The hard part of this site is that it is greasy and charged at once. A hydrophobic strand edge runs between helices that carry both acids and bases, so a binder has to bury oily side chains while matching charges of either sign a few residues away. The target is an NADPH-dependent FMN reductase-like domain-containing protein from Bacteria, and the sequence here may be just one domain of it. The binder is a 77-residue minibinder.

Target sequence: MRLIMSDRPLNITLRGAETRYFDLSSLRIAPCMGCFRCWTKTPGQCVIRDDATTVYPCIAQSDRVIYVSRLRYGGYDSVMKTMLERAIPIQQAFIRIHKGETHHVQRAVRPKKATIVAYGDTGEEERDLFRRLVARNATNMSFEHYDIIFTTEAMVDDVVNKILEIWEES

Starting binder: MTLLERFFVREGEDGFRSIEDLKLMIAMVELMEGQIKDPELRAKARELRELLEALPKDASHEEKQEVIRRFRRKHFQ

In silico complex, binder last:
């Protein structure tokens, strides 16, 4: 599966049968409570049942993913940050539960080629902070490989469409 | 001037430092080439795209970054 998650609506052309697109700004996703029940009481599942329940299985099943987020203070914006804070603990809990199995688990988190499109009018210091954040989180997000594209808000749609063209050529 | 055009003008800011995939790097230069209005700067973007396209498919990240560094020294000191 190929996945696009964005903190805003995108004007893009979807291609291929196994491509999913989420405009997270249109979804109801509550902040993570920090309770750790996805590690203990409901392994691999968050106790909060909202639109995030639909998103994180797609994250787990994807091997190519685009994250589109405005850059805020060297990090993801609140929309994307909220989704990632819900998703990262669930993915790690799920991996631990299935670590010892000798056959493939169909629900395992797939290694990903990720492209992060960070947009906004940002400076070098803020971009360096974001590079370090992405590097620290890469393992927890199951990135086998990642690229970060810094761009303007006006260019986001063109950048994403270009990545989708590359996906179709491979 | 777009942020992509500012990238070619400003020393020390390197948006391509965080792009390791050669095909993606070439694609981003191609987008910049299409957006640049100044013919002289657009010709420089085309030159960079052609230099990157001349690299082998399995070029290392350092080889790709060296192409960019040489390009910058040539055009932006």
């Amino acid at each position: 599966m190929r996945l696009i998650m964005s903190d805003r609506p995108l004007n893009i052309t979807l291609r291929g049968a196994e491509t999913r697109y989420f405009d997270l700004s249109s979804l109801r996703i509550a902040p993570c409570m920090g309770c750790f029940r996805c590690w203990t009481k409901t392994p691999g599942q968050c106790v909060i049942r909202d639109d995030a329940t639909t998103v994180y299985p797609c994250i787990a099943q994807s091997d190519r993913v685009i994250y589109v987020s405005r850059l805020r203070y060297g990090g993801y914006d609140s929309v994307m940050k909220t989704m990632l804070e819900r998703a990262i603990p669930i993915q790690q809990a799920f991996i631990r539960i299935h670590k010892g199995e000798t056959h493939h688990v169909q629900r395992a988190v797939r290694p990903k080629k990720a492209t992060i499109v960070a947009y906004g009018d940002t400076g070098e210091e803020e971009r360096d902070l974001f590079r370090r954040l992405v590097a620290r989180n890469a393992t927890n997000m199951s990135f086998e490989h990642y690229d970060i594209i810094f761009t303007t808000e006006a260019m986001v749609d063109d950048v994403v469409n270009k990545i989708l063209e590359i996906w179709e050529e491979s | 001037m777009t942020l992509l055009e500012r990238f070619f003008v400003r020393e020390g800011e390197d948006g391509f430092r965080s792009i390791e995939d050669l095909k993606l790097m070439i694609a981003m230069v191609e987008l910049m080439e299409g957006q640049i209005k100044d013919p002289e700067l657009r010709a420089k973007a085309r030159e960079l795209r052609e230099l990157l396209e001349a690299l082998p498919k399995d070029a290392s990240h350092e080889e790709k970054q060296e192409v960019i560094r040489r390009f910058r020294r040539k055009h932006f000191q």

The structures are computed models, and whether each change helped or hurt binding is likewise a computed prediction that nobody has checked by measurement.

In the starting model, the binder's helix 1, the loop after it and helix 2 made the contacts. Binder L24, M28 and I19 lay against target I149, R17 paired with target D128, and S18 hydrogen-bonded to target R131. Each round below changed the running best, and a change was kept only if it was predicted to beat it.

## Round 1: L24S + L31M

Both positions are in helix 2 of the binder. L24 touched target D147 and I149, while L31 lay against target D158 and V159. L24S + L31M within the binding region of the binder was predicted to disfavor binding to the target, by a large margin, so the start remained the running best. The modelled binder moved to a different place, with M31 against target F36, W39, I88, P89, Q92 and N140, and S24 only grazing W39 and I97. Swapping oily leucine for small, polar serine probably weakened the grip on I149, though the mutations came as a pair.

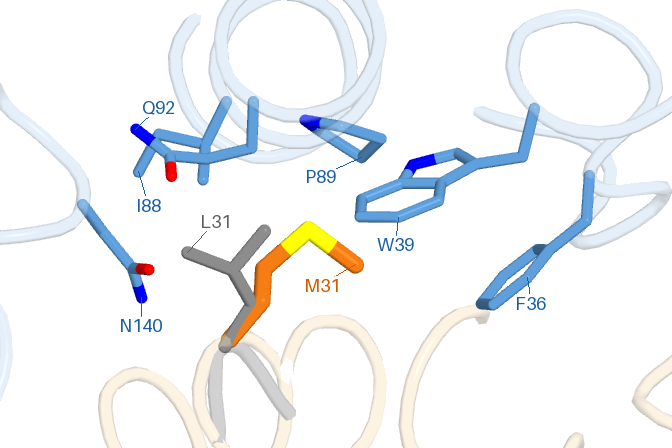
L31M in orange over the old leucine in gray, with the old binder laid onto the new pose and target residues F36, W39, I88, P89, Q92 and N140 in blue. In every panel, a dashed line is a polar contact in that particular model; the text goes by what most predictions agree on, which may be fewer bonds.

## Round 2: S18R + K23R

S18, in the loop, hydrogen-bonded to target R131, shared a backbone pairing with I148 and rested on it. K23, in helix 2, formed a salt bridge with target E169. With S18R + K23R introduced, the predicted verdict for binding was impairment, and the running best did not change. R18 kept the backbone pairing and reached the backbone of Y146, but it also sat against R131. Two positive charges side by side probably cost something. R23 now touched I166 instead of pairing with E169.

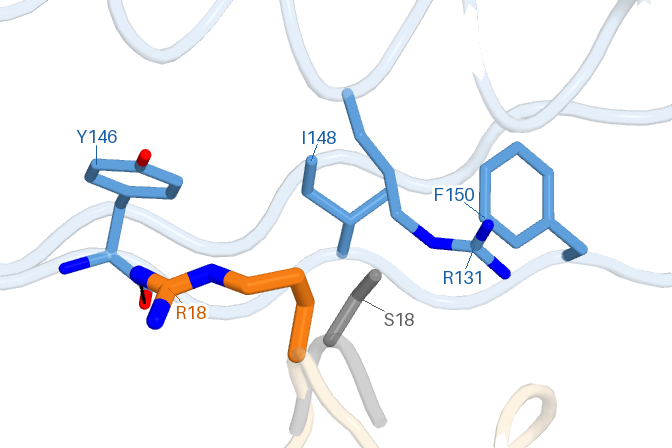
S18R beside target residues R131, Y146, I148 and F150.

## Round 3: K23I + M28L

This pair replaced K23, with its salt bridge to target E169, and M28, which was lodged among target I149, V159 and K162. K23I + M28L was predicted to be strongly detrimental to binding, relative to the running best, and was dropped. The model no longer gave a trustworthy placement, so there are no new contacts to read. Isoleucine cannot make the salt bridge that lysine had, which may be part of the reason.

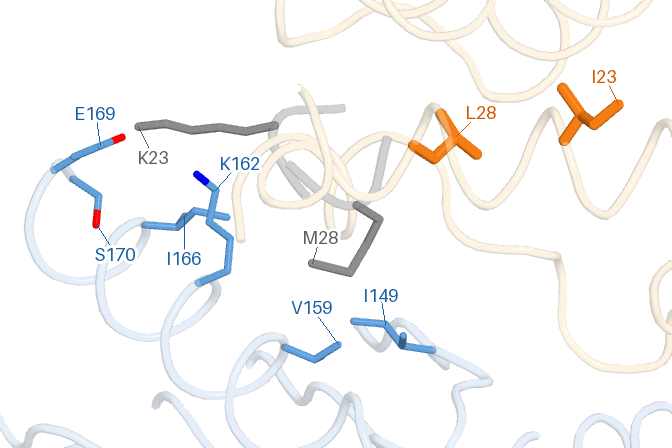
M28L and K23I laid onto the earlier design's pose, near target residues I149, V159, K162, I166, E169 and S170.

## Round 4: R17Y + I19N

Both mutations fell in the loop. R17 paired with target D128, despite having the like-charged R131 close by, and I19 covered target I149. R17Y + I19N within the binding region was predicted to disfavor binding heavily, and the running best stood. Again the placement could not be trusted. The likely reason is a double loss: no positive charge facing D128, and a polar asparagine where an oily side chain had met I149.

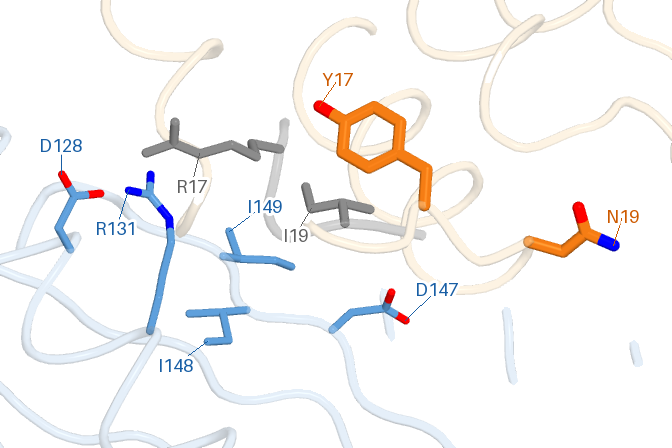
R17Y and I19N laid onto the earlier design's pose, near target residues D128, R131, D147, I148 and I149.

## Round 5: D14G + S18V

D14, near the end of helix 1, gave a backbone hydrogen bond to target R131. S18 had its side-chain bond to the same arginine and its pairing with I148. With D14G + S18V introduced, the predicted verdict was a large impairment, and neither mutation was kept. G14 had no lasting contact, and V18 just brushed D147. Valine cannot hydrogen-bond through its side chain, so the lost link to R131 is a plausible cause, but this round alone can't separate the two mutations.

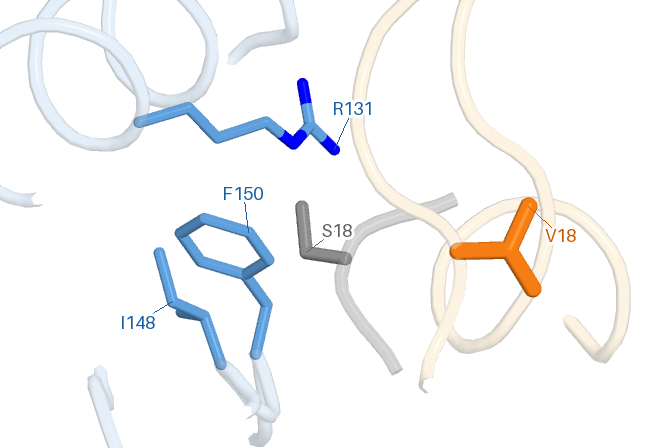
S18V beside target residues R131, I148 and F150.

## Round 6: L3E + S18L

L3, early in helix 1, touched target T152, and S18 was still in its original role. L3E + S18L was predicted to be detrimental to binding, relative to the running best, so the start carried on. E3 lost its hold on the target. L18 kept the backbone pairing with I148 and lay against R131 and F150, but its oily side chain could not replace serine's hydrogen bond to R131, which probably hurt.

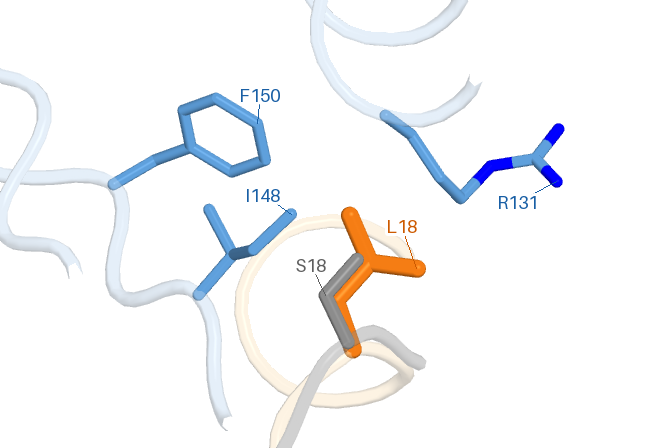
S18L beside target residues R131, I148 and F150.

## Round 7: E13R + R17E

E13, in helix 1, had no steady contact, while R17 held the salt bridge to target D128. E13R + R17E within the binding region was predicted to have a neutral influence on binding, so it was not carried forward. R13 took over the pairing with D128 and added one with E124, while E17 ended up near the like-charged E124. The positive charge seems to have moved along the binder rather than vanished, which would fit a flat result.

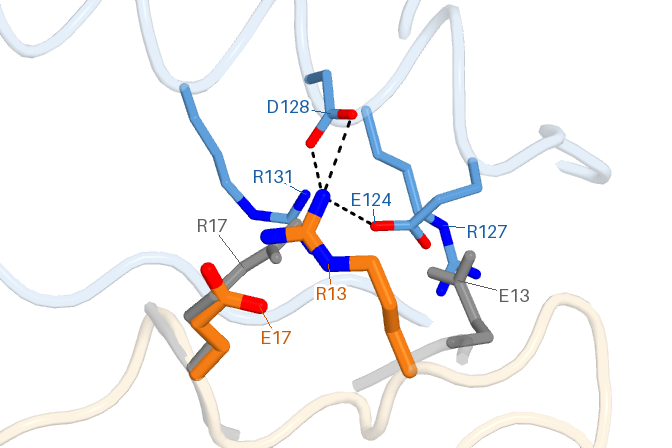
E13R and R17E beside target residues E124, R127, D128 and R131.

## Round 8: L3P + D14G

L3 touched target T152, and D14 made its backbone hydrogen bond to R131. With L3P + D14G introduced, the predicted verdict was improvement, and the pair became the new running best. P3 hardly met T152 and G14 hardly met F150. Elsewhere F7 gained T152, E11 gained R127 and S18 gained F150, while E30 lost its salt bridge with K162. These modest shifts don't clearly explain the gain, and the pair can't be split.

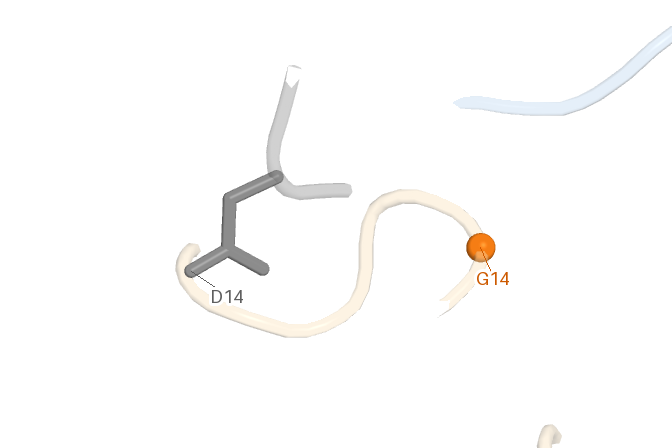
D14G with the old binder laid onto the new pose; no target residue is close enough to be drawn.

## Round 9: R10K + E20T

R10, in helix 1, paired with target D121 near the like-charged R127. E20, in the loop, lay against target H145 and gave a backbone hydrogen bond to D147. R10K + E20T was predicted to be neutral for binding, relative to the running best, and was not kept. K10 lost its contact, whereas T20 hydrogen-bonded to H145 and D147 and kept the backbone bond. Gains at one position probably offset losses at the other.

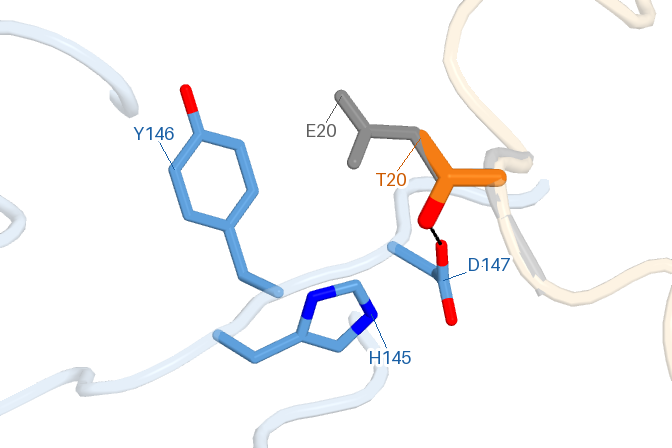
E20T beside target residues H145, Y146 and D147.

## Round 10: E20H + L24I

E20 had the same contacts with H145 and D147, and L24 touched target D147 and I149. E20H + L24I within the binding region was predicted to favor binding, and the pair joined the running best. H20 kept both of E20's contacts, and I24 stayed on I149 but left D147. Since so little changed, the contacts don't explain the improvement. They show only that an oily side chain still covered I149.

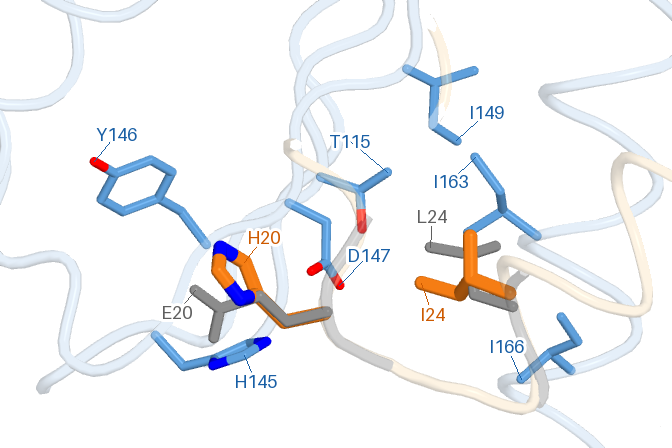
L24I and E20H beside target residues T115, H145, Y146, D147, I149, I163 and I166.

## Round 11: G34P + R72L

G34, in helix 2, and R72, in helix 4, both lacked steady target contact. With G34P + R72L introduced, the predicted verdict was impairment, and the running best held. Neither new residue touched the target, yet L4 lost M155, F7 lost F150 and H20 lost H145, with only I24 regaining D147. Proline fits poorly inside a helix, so an indirect disturbance is a reasonable guess.

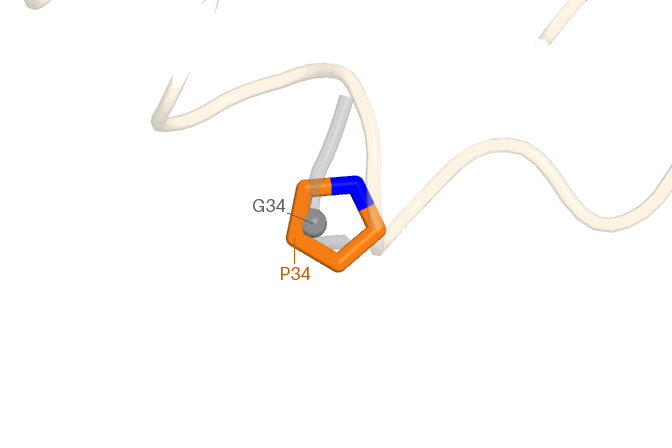
G34P; no target residue is close enough to be drawn.

## Round 12: H20F + L31Y

H20 lay against target H145 with its backbone bonded to D147, and L31 sat among M155, D158 and V159. H20F + L31Y was predicted to be strongly detrimental to binding, relative to the running best, and was discarded. No reliable placement came out of the model. Tyrosine is bulkier than leucine and may not have fitted, but F20 could equally be to blame.

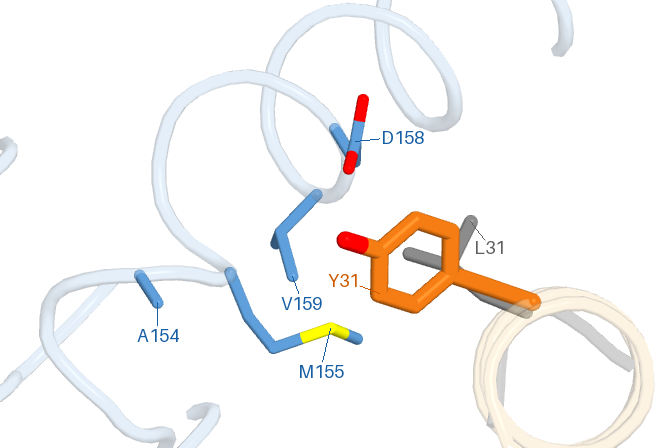
L31Y laid onto the earlier design's pose, near target residues A154, M155, D158 and V159.

## Round 13: L4E + F7E

Both positions are in helix 1. L4 touched target M155, and F7 lay across R127, F150, T151 and T152. L4E + F7E within the binding region was predicted to favor binding, and both mutations were kept. E4 hydrogen-bonded to T152 and still touched M155. E7 formed a salt bridge with R127 while staying on F150 and T151. Opposite charges meeting at R127 are the likeliest benefit, even though G14 lost its backbone bond to R131 and L31 lost M155.

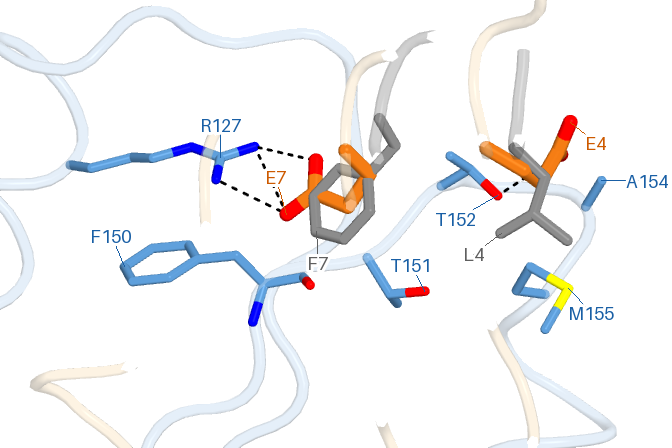
F7E and L4E beside target residues R127, F150, T151, T152, A154 and M155.

## Round 14: R17K + E30L

R17 paired with target D128 and now also lay against R131, while E30 only grazed K162. With R17K + E30L introduced, the predicted verdict was a large impairment, and the running best stayed put. The placement was no longer dependable. Lysine keeps the positive charge, so charge alone doesn't account for the drop, and the contacts can't say which mutation did the damage.

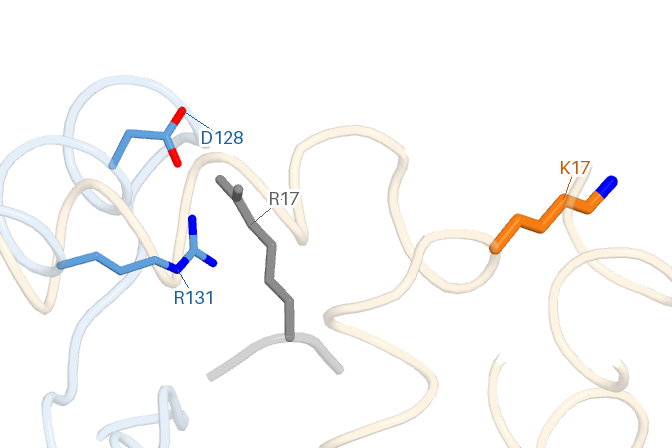
R17K laid onto the earlier design's pose, near target residues D128 and R131.

## Round 15: K23R + A27L

K23 touched target I166, and A27, one turn further along helix 2, touched K162. K23R + A27L was predicted to be strongly detrimental to binding, relative to the running best, and was not kept. R23 stayed on I166 but came near the like-charged K113. L27 reached K162 and I166, while M28 lost K162. The larger leucine may have crowded its neighbor.

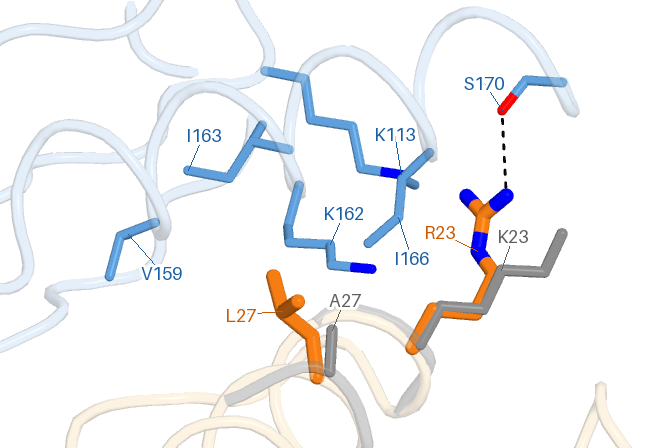
A27L and K23R beside target residues K113, V159, K162, I163, I166 and S170.

## Where it ended up

The overall best was the round 13 design, carrying L3P, D14G, E20H, L24I, L4E and F7E. It was predicted to bind far better than the start.

Final binder: MTPEEREFVREGEGGFRSIHDLKIMIAMVELMEGQIKDPELRAKARELRELLEALPKDASHEEKQEVIRRFRRKHFQ

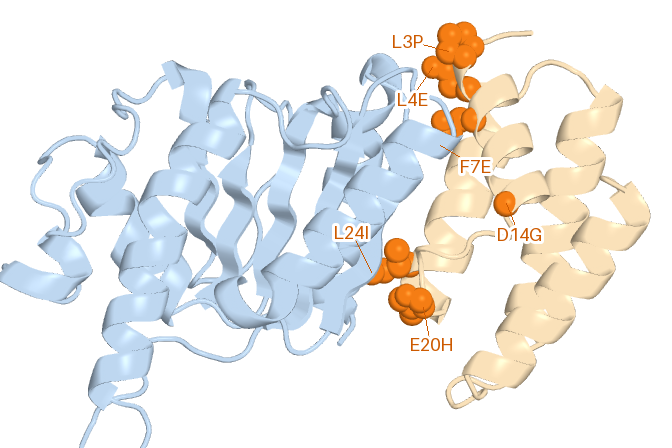
The whole final complex, with the target in pale blue, the binder in pale orange and the side chains that differ from the start as orange spheres.

## What this target wants from a binder

The predictions favor an oily face on helix 2, with I24 and M28 on target I149 and L31 by V159. Serine at 24 and methionine or tyrosine at 31 all appeared in pairs that fared much worse, as did leucine at 28. A27 is best left small, with the same caveat about pairs.

Helix 1 is where acids appear to pay, with E7 facing target R127 and E4 bonding to T152. R6 and R10 pair with D121 in the final model, though losing R10's contact in round 9 came with no net change.

In the loop, small, polar S18 looks worth keeping, since arginine, valine and leucine there all came with worse predictions and lost its bond to R131. A positive charge should face D128, from position 17 or possibly 13. I19 belongs on I149. Position 20 accepted threonine and histidine, but the pair containing phenylalanine failed.

The things to avoid are polar side chains against I149, extra positive charge beside R131 or K113, and proline within helix 2. Nearly all of this rests on paired mutations, so single changes would be the natural way to sort out which residue matters.